# Tuning a nanobody against a MoaD/ThiS family protein

The target is a MoaD/ThiS family protein from a Spirochaetaceae bacterium.

Target sequence: MTTSRNSVHPVVVRYFGPLLDVTGTAEETLELALPARVNDIERQIQRSRPGLELHRYRIAVDEAFRDGGDSIEQAREIALLPAFSGG

Starting nanobody, numbered sequentially rather than by an antibody scheme: QVQLVESGGGLVQAGGSLRLSCAASGSISGGYLMGWYRQAPGKERELVAAIDSGDDTDYADSVKGRFTISRDNAKNTVYLQMNSLKPEDTAVYYCNFLSIDTASGRERFSMYWGKGTPVTVSS

In silico complex, binder last:
């Protein structure tokens, strides 16, 4: 039996720049399993929006940039901010 | 606290041109990503154009070749030159600034949206 919450939570996910071409929308609410590591959150988002994994971007949770190994207990919003690399 | 002030919108005939401006008031250290988005009634907000700190740009397919994004770093201002306007360009145009702050030892982003400037293109 897990000792952490295993329920999904509505989280606003925002996309900027060329990422909108992949998602077709600037923001959406996704049901994300939390708590989770940022890498796990990223996988959940990428499953919802195939093609995002082909772009370079940084992830911010509630306006703070996070590393993939960071654990996130709760989040109101997540932003994917493109890292332009010539194209 | 930074505020964004858009200007340059209005009513224009199809085929015409407009230049939108978005100036940041207050202190903002260089933009990470700056851009213009638009929203027509009943539609979702969509990207129009974006420019990063290295002057790399991205444009929506529907505006490529007609619109040009640029910036003036000295004035913390981003511009959108809109040429060959079409009725389907009618929307409220919003500017967006994303900046990075390292003061707390962890990079934080600040996101700023303008209140929007309406553009109406009549046939």
């Amino acid at each position: 039996m897990t000792t952490s919450r295993n329920s999904v939570h509505p989280v606003v996910v925002r996309y900027f720049g060329p990422l909108l071409d992949v998602t077709g929308t600037a923001e959406e609410t996704l049901e994300l399993a939390l708590p989770a590591r940022v890498n796990d959150i990223e996988r959940q988002i990428q499953r919802s929006r195939p093609g995002l994994e082909l772009h370079r971007y940084r992830i911010a949770v509630d306006e703070a940039f996070r590393d993939g190994g960071d654990s996130i207990e709760q989040a109101r919003e997540i932003a994917l901010l493109p890292a332009f690399s010539g194209g | 606290q930074v505020q964004l002030v858009e200007s340059g919108g209005g009513l224009v005939q199809a085929g015409g041109s407009l230049r939108l401006s978005c100036a940041a008031s207050g202190s903002i250290s260089g933009g990470y990503l700056m851009g213009w988005y638009r929203q027509a009634p009943g539609k979702e907000r969509e990207l129009v154009a974006a420019i990063d700190s290295g002057d790399d740009t991205d444009y929506a397919d529907s505006v490529k070749g007609r619109f040009t994004i640029s910036r003036d770093n000295a004035k913390n201002t981003v511009y959108l030159q809109m040429n060959s306007l079409k009725p389907e360009d009618t929307a409220v145009y919003y500017c967006n600034f994303l900046s990075i702050d390292t003061a707390s030892g962890r990079e934080r982003f600040s996101m700023y949206w303008g209140k929007g400037t309406p553009v109406t293109v009549s046939s």

None of these binders has been made or assayed; all structures and effects on binding are predictions.

## Trial 1: Y32R and R108H

The starting nanobody is the first template, meaning the best design so far. Its Y32, in CDR1, rests against target L81 and P82 and hydrogen-bonds to the P82 backbone. Its R108, in CDR3, touches target A64 and bonds to the D62 backbone.

The pair is expected to hurt badly and is dropped. The variant cannot be placed reliably on the target, and neither replacement can be singled out.

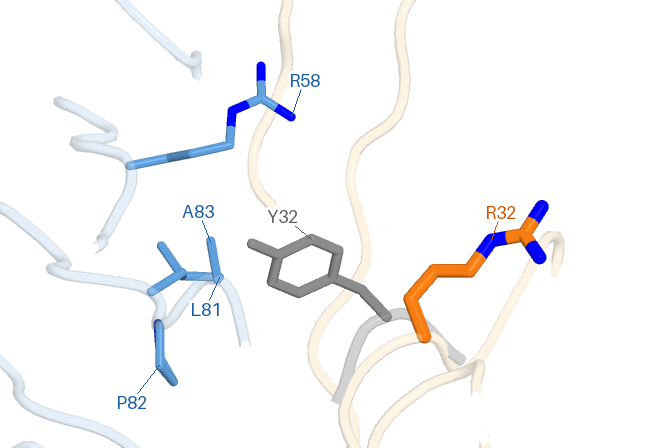
Y32R overlaid on the template's pose near target R58, L81 and P82, with the old side chain gray, the new one orange and target residues blue. These views use one predicted model apiece and draw its polar contacts as dashes; some don't hold up in repeat predictions, and the text doesn't count them.

## Trial 2: D52H, D56N and R108D

In CDR2, D52 and D56 both lie against target F84, while binder R108 meets target D62 and A64.

Predicted affinity is lower, so the template stays. The new contacts are uncertain, though an aspartate at 108 might be repelled by the target's acidic D62 and E63.

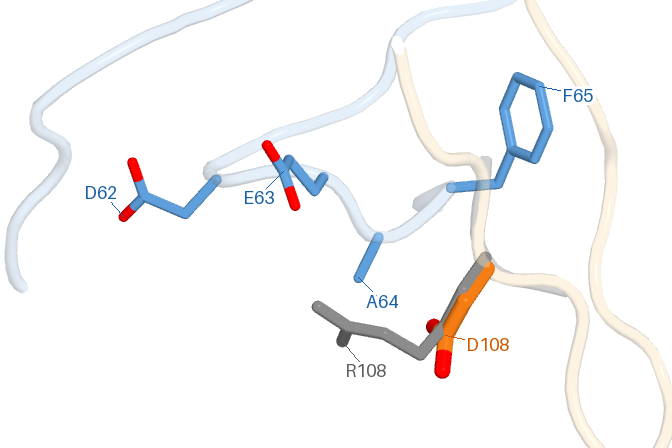
R108D beside target D62, E63, A64 and F65.

## Trial 3: Y32F and L98S

Y32 contacts target L81 and P82, and L98 in CDR3 leans on target F16.

The calculation strongly disfavors the pair, and neither is kept. No dependable binding geometry emerges. Small, polar serine may leave target F16 poorly covered, but the loss of the tyrosine hydroxyl could also matter.

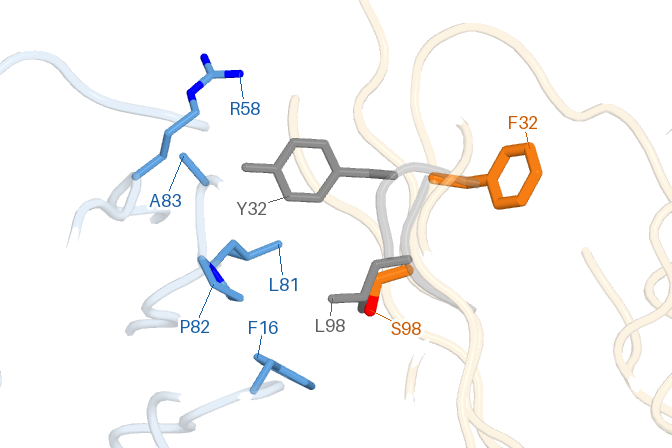
Y32F and L98S overlaid on the template's pose near target F16, L81 and P82.

## Trial 4: N96Y

N96, at the base of CDR3, only grazes target F16.

Tyrosine here is predicted to be very harmful, and asparagine stays. The modelled complex is too uncertain to show why; perhaps there is no room for a large ring. A lightly used position is not necessarily free to change.

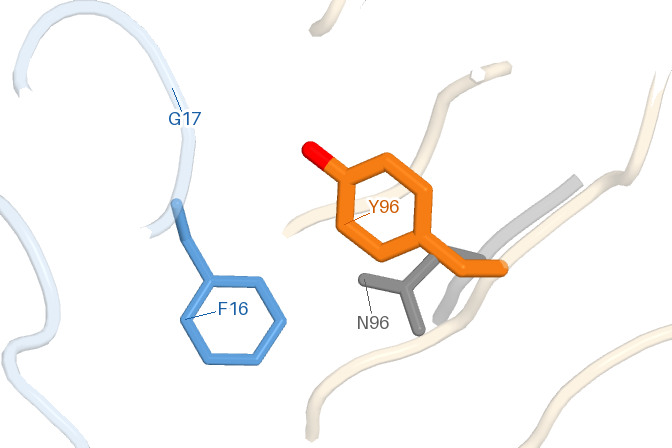
N96Y superimposed on the template's pose beside target F16 and G17.

## Trial 5: D58Q and E107I

D58 in CDR2 touches target P18 and sits near the similarly charged D21. E107 in CDR3 forms a salt bridge with target R58, lies against F65 and shares a backbone hydrogen bond with it.

The pair is predicted to be harmless but no improvement, so the template is unchanged. Q58 touches target P18 and F84. I107 lies along target E63, A64 and F65, its backbone bond moves to E63, and several other contacts shift. Relief of charge repulsion may offset the lost salt bridge.

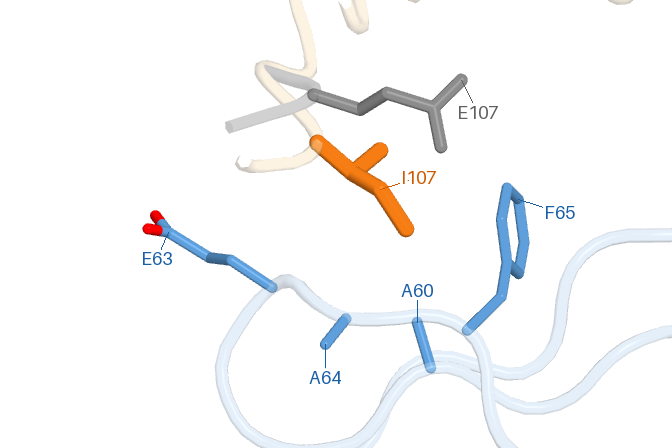
E107I near target E63, A64 and F65, with the old binder laid onto the new pose.

## Trial 6: F109N

F109 in CDR3 nestles among target A60, E63, F65, A79 and L81, and its backbone hydrogen-bonds to that of E63.

Predicted affinity is far lower, and the replacement is discarded. The variant has no trustworthy placement. A small polar amide probably makes a poor partner for this largely hydrophobic patch.

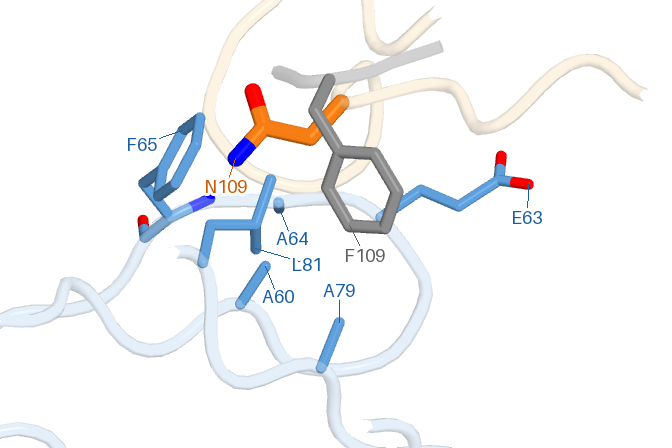
F109N overlaid on the template's pose among target A60, E63, F65, A79 and L81.

## Trial 7: R108Y

R108 reaches the backbone of target D62 and rests on A64.

Tyrosine is expected to help, and R108Y enters the template. Y108 gives up the hydrogen bond and lies against target E63 and A64. Its flat ring may cover this stretch well enough to outweigh losses elsewhere, including the salt bridge from binder R106 to target D70.

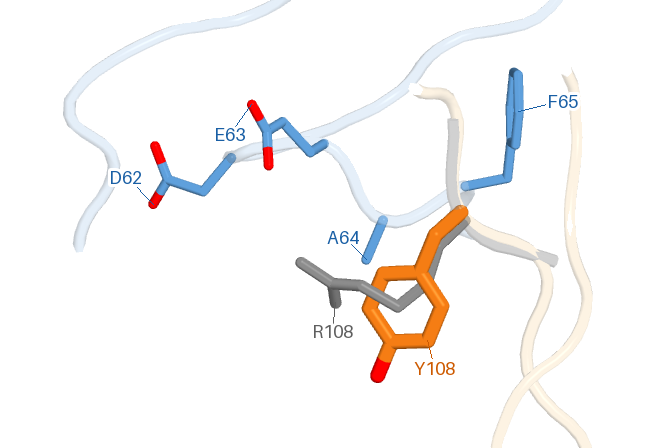
R108Y alongside target D62, E63, A64 and F65.

## Trial 8: L33Y

L33 in CDR1 sits against target P82 and F84.

This replacement is disfavored by the calculation and left behind. Y33 instead touches target F16 and G17 and bonds to the G17 backbone, while binder Y37 loses its own bond there. The larger side chain seems to abandon a good fit and displace a neighbor.

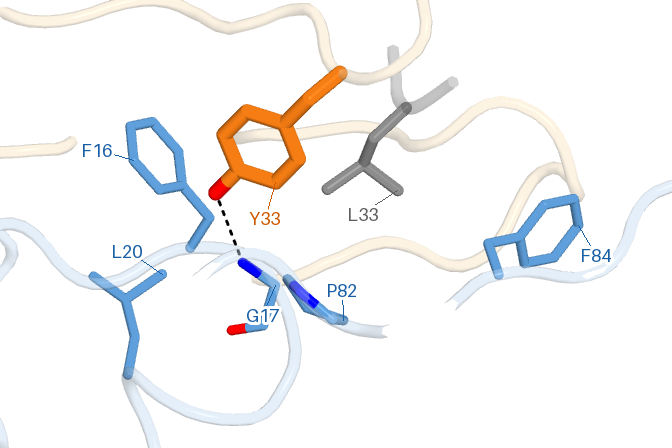
L33Y among target F16, G17, P82 and F84.

## Trial 9: Y32E

Y32 still contacts target L81 and P82, with a hydrogen bond to the latter's backbone.

Glutamate is predicted to be harmful, so the template keeps tyrosine. E32 finds no lasting partner, and binder L98 loses touch with target F16. In this template, apparently, nothing makes up for those losses.

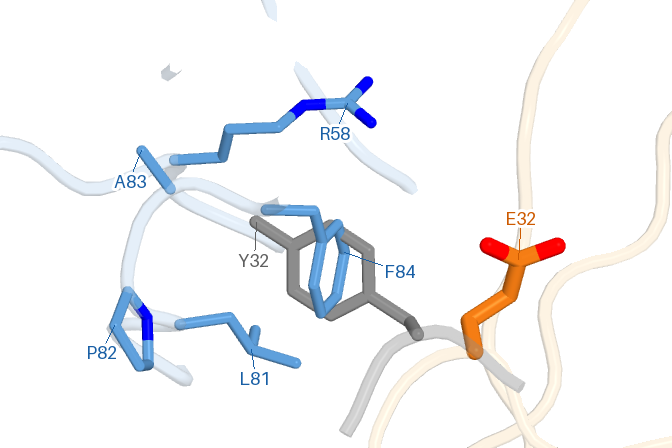
Y32E near target R58, L81, P82 and F84.

## Trial 10: I100L and R106M

Within CDR3, I100 touches target F65, and R106 rests on target A64 near the positively charged R66.

Together the replacements are expected to hurt, and both are dropped. L100 keeps its contact, while M106 only brushes target A64 and R66. Looser packing may cost more than removing the repulsion gains, though leucine's shape could also contribute.

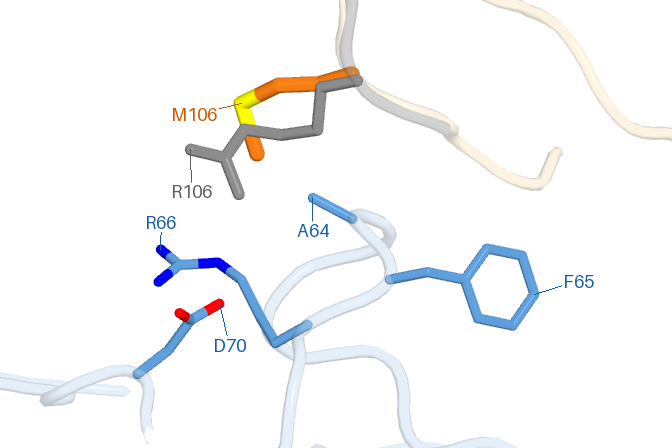
R106M beside target A64, F65, R66 and D70.

## Trial 11: Y32F, Y108L and F109L

Y32 meets target L81 and P82, Y108 covers target E63 and A64, and F109 occupies the hydrophobic patch around target A60.

Predicted affinity is lower, and the template stands. F32 retains only target L81, L108 retains only A64, and L109 no longer reaches A79. Binder Y37 also loses its bond to target G17. Several small losses plausibly add up.

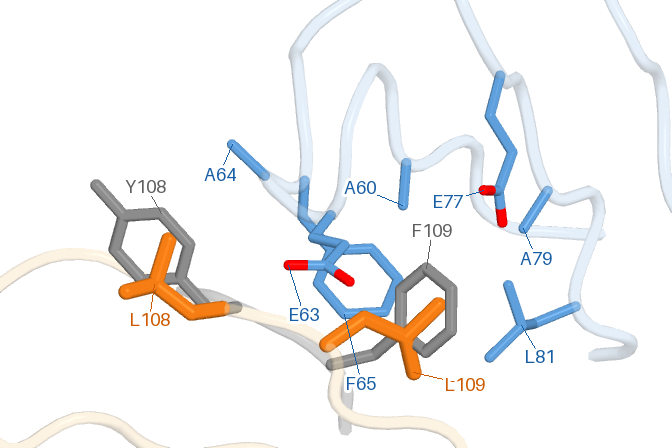
F109L and Y108L among target A60, E63, A64, F65 and A79.

## Trial 12: Y32L, E107R and Y108R

Y32 bonds to the backbone of target P82, E107 pairs with target R58, and Y108 lies over target E63 and A64.

This set is predicted to be very harmful and is not adopted. Its contacts cannot be read with confidence. One suspect is the charge reversal at 107, which would bring arginine near target R58.

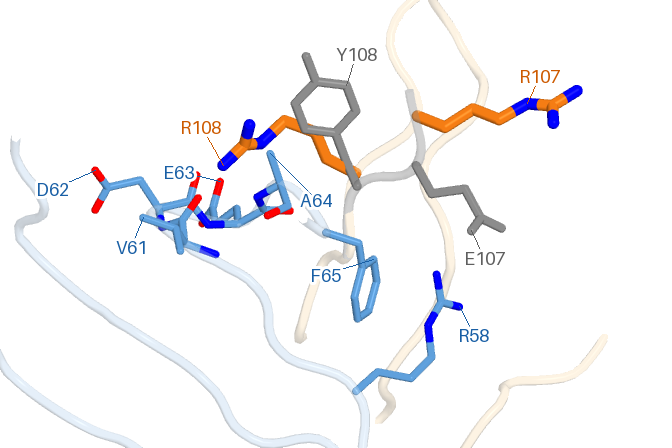
E107R and Y108R overlaid on the template's pose near target R58, E63, A64 and F65.

## Trial 13: Y32I, S53N and E107Y

Y32 touches target L81 and P82, and E107 engages target R58 and F65. S53 in CDR2 has no consistent contact.

The calculation heavily disfavors the combination, leaving the template as it is. The binding arrangement is unresolved, but isoleucine lacks tyrosine's hydrogen-bonding hydroxyl and Y107 cannot form a salt bridge, so either may contribute.

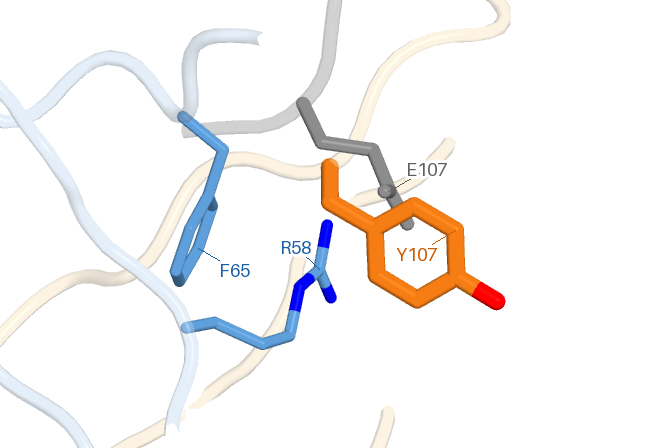
E107Y superimposed on the template's pose beside target R58 and F65.

## Trial 14: D52Y, L98W and I100Q

Binder D52, L98 and I100 each meet an aromatic ring on the target: F84, F16 and F65, respectively. L98 also touches target L81.

Predicted affinity is much lower, and none is retained. With no reliable structure to inspect, crowding at 52 and 98 and added polarity at 100 are only possible explanations.

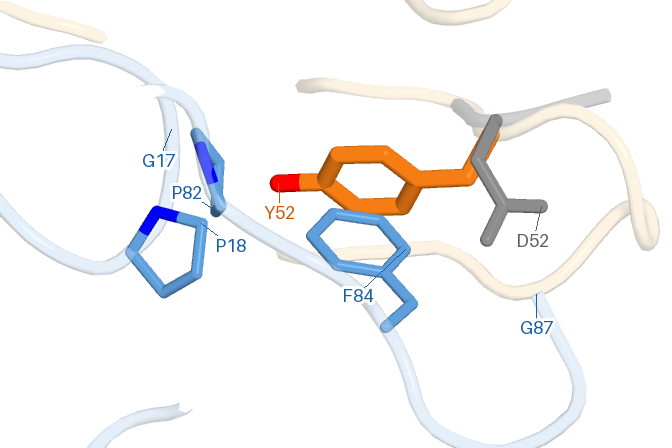
D52Y overlaid on the template's pose near target P18, P82 and F84.

## Trial 15: L98I and I100V

L98 lies against target F16 and L81, and I100 against target F65.

The calculation favors the pair, and both join the template. I98 and V100 keep the same partners, so the contacts do not explain the gain. These compact, beta-branched side chains may simply fit or support the loop better.

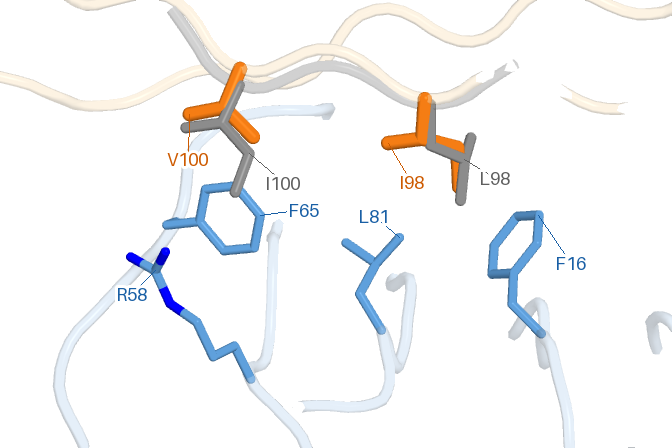
L98I and I100V with target F16, R58, F65 and L81.

## Trial 16: D52E and R106W

In this template, D52 touches target F84 and hydrogen-bonds to both the backbone and side chain of S85. Binder R106 sits by target A64 and R66.

The replacements are expected to hurt severely and are set aside. No convincing complex results. A longer acid might spoil the hydrogen bonds, or tryptophan might be too bulky.

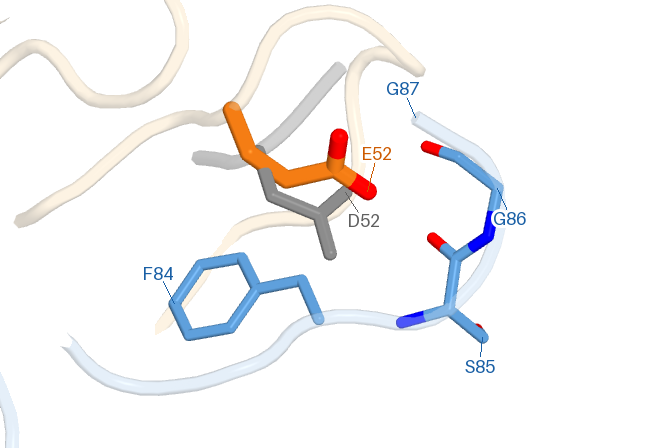
D52E next to target F84, S85, G86 and G87.

## Trial 17: D101S and M111A

In CDR3, D101 makes no persistent contact, while M111 touches target F16.

The pair is predicted to be helpful and is carried forward. S101 also lacks a steady partner, and A111 still reaches target F16, leaving the cause unclear. Alanine may offer that contact with less flexibility to lose, or removing the charge at 101 may matter.

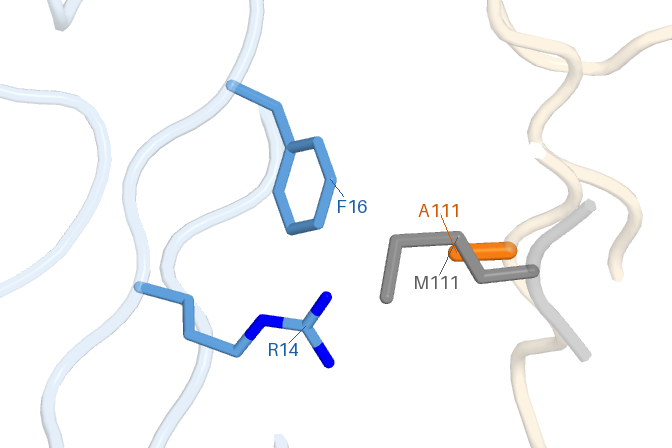
M111A beside target R14 and F16.

## Trial 18: G31I, Y32E and F109I

G31 in CDR1 has no stable contact, and Y32 now keeps only its bond to the target P82 backbone. F109 touches target F16, A60, E63, F65, A79 and L81.

Predicted affinity is higher, and all three enter the template. Neither I31 nor E32 steadily engages the target. I109 keeps target A60, E63 and F65, along with its backbone bond to E63. Elsewhere, binder L33, D58 and N96 gain contacts with target L81, F84 and F16, respectively, suggesting that the interface settles differently. Y32E alone is disfavored in trial 9, so its effect either depends on context or is outweighed here.

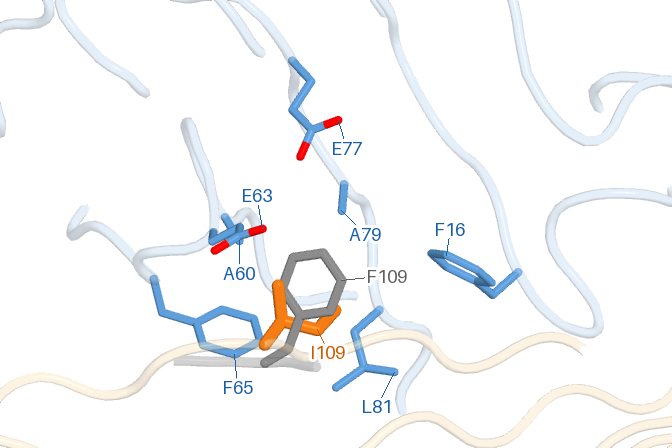
F109I among target F16, A60, E63, F65, A79 and L81.

## Trial 19: L33N, T57Q and Y108K

L33 contacts target L81, P82 and F84. T57 in CDR2 just skims target F84, and Y108 rests on target A64.

The set is strongly disfavored by the calculation, and the template holds. The variant's position on the target is uncertain. Polar asparagine facing a hydrophobic surface is a plausible cause, as is losing the ring at 108.

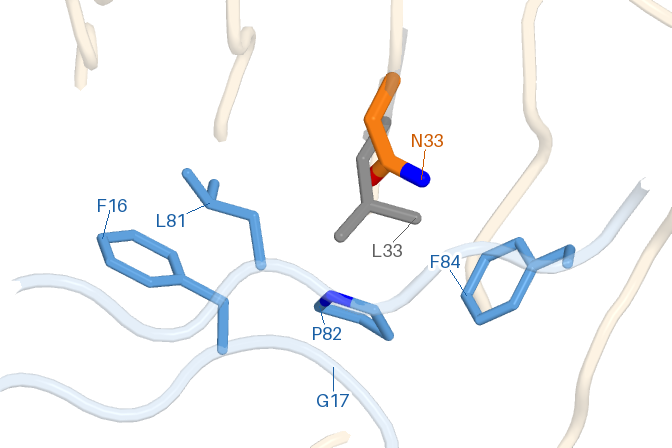
L33N near target F16, L81, P82 and F84.

## The resulting design

The best design comes from trial 18, with predicted affinity far higher than the start's and a confidently modelled interface. It carries G31I, Y32E, L98I, I100V, D101S, R108Y, F109I and M111A.

Final sequence: QVQLVESGGGLVQAGGSLRLSCAASGSISGIELMGWYRQAPGKERELVAAIDSGDDTDYADSVKGRFTISRDNAKNTVYLQMNSLKPEDTAVYYCNFISVSTASGREYISAYWGKGTPVTVSS

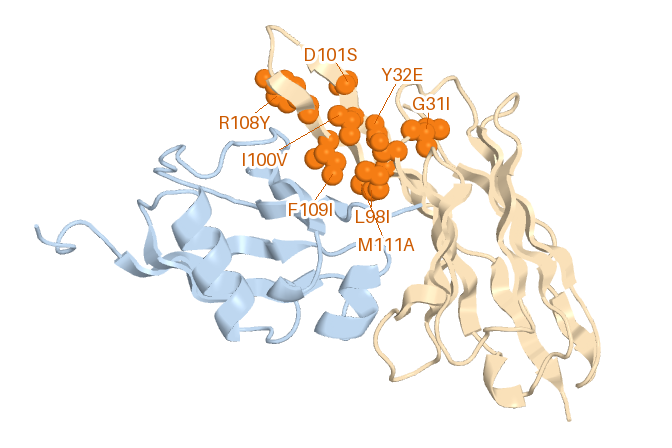
The whole final complex, with the target pale blue, the binder pale orange and side chains that differ from the start as orange spheres.

## What this target wants

The predictions favor modestly sized hydrophobic side chains over the target's nonpolar surface: binder L33 against L81, P82 and F84, I98 and A111 against F16, and V100 and I109 against F65. Position 109 accommodates phenylalanine or, with accompanying changes, isoleucine. Tyrosine at 108, over target A64, is the only replacement favored in isolation.

Polar contacts frame this core. Binder E107 and I109 make backbone hydrogen bonds with target F65 and E63, and E107 pairs with target R58, although trial 5 suggests that this bridge can be traded. Framework Y37 and E44 bond to target G17 and T25, while binder D52, D56 and D58 surround target F84.

The predictions argue against tyrosine at 33 or 96 and asparagine at 109. Less certainly, because they come in combinations, they discourage larger residues at 52, serine or tryptophan at 98, and positive charge at 107. Overall, they favor close hydrophobic fit over added bulk, with the backbone pairing of CDR3 preserved.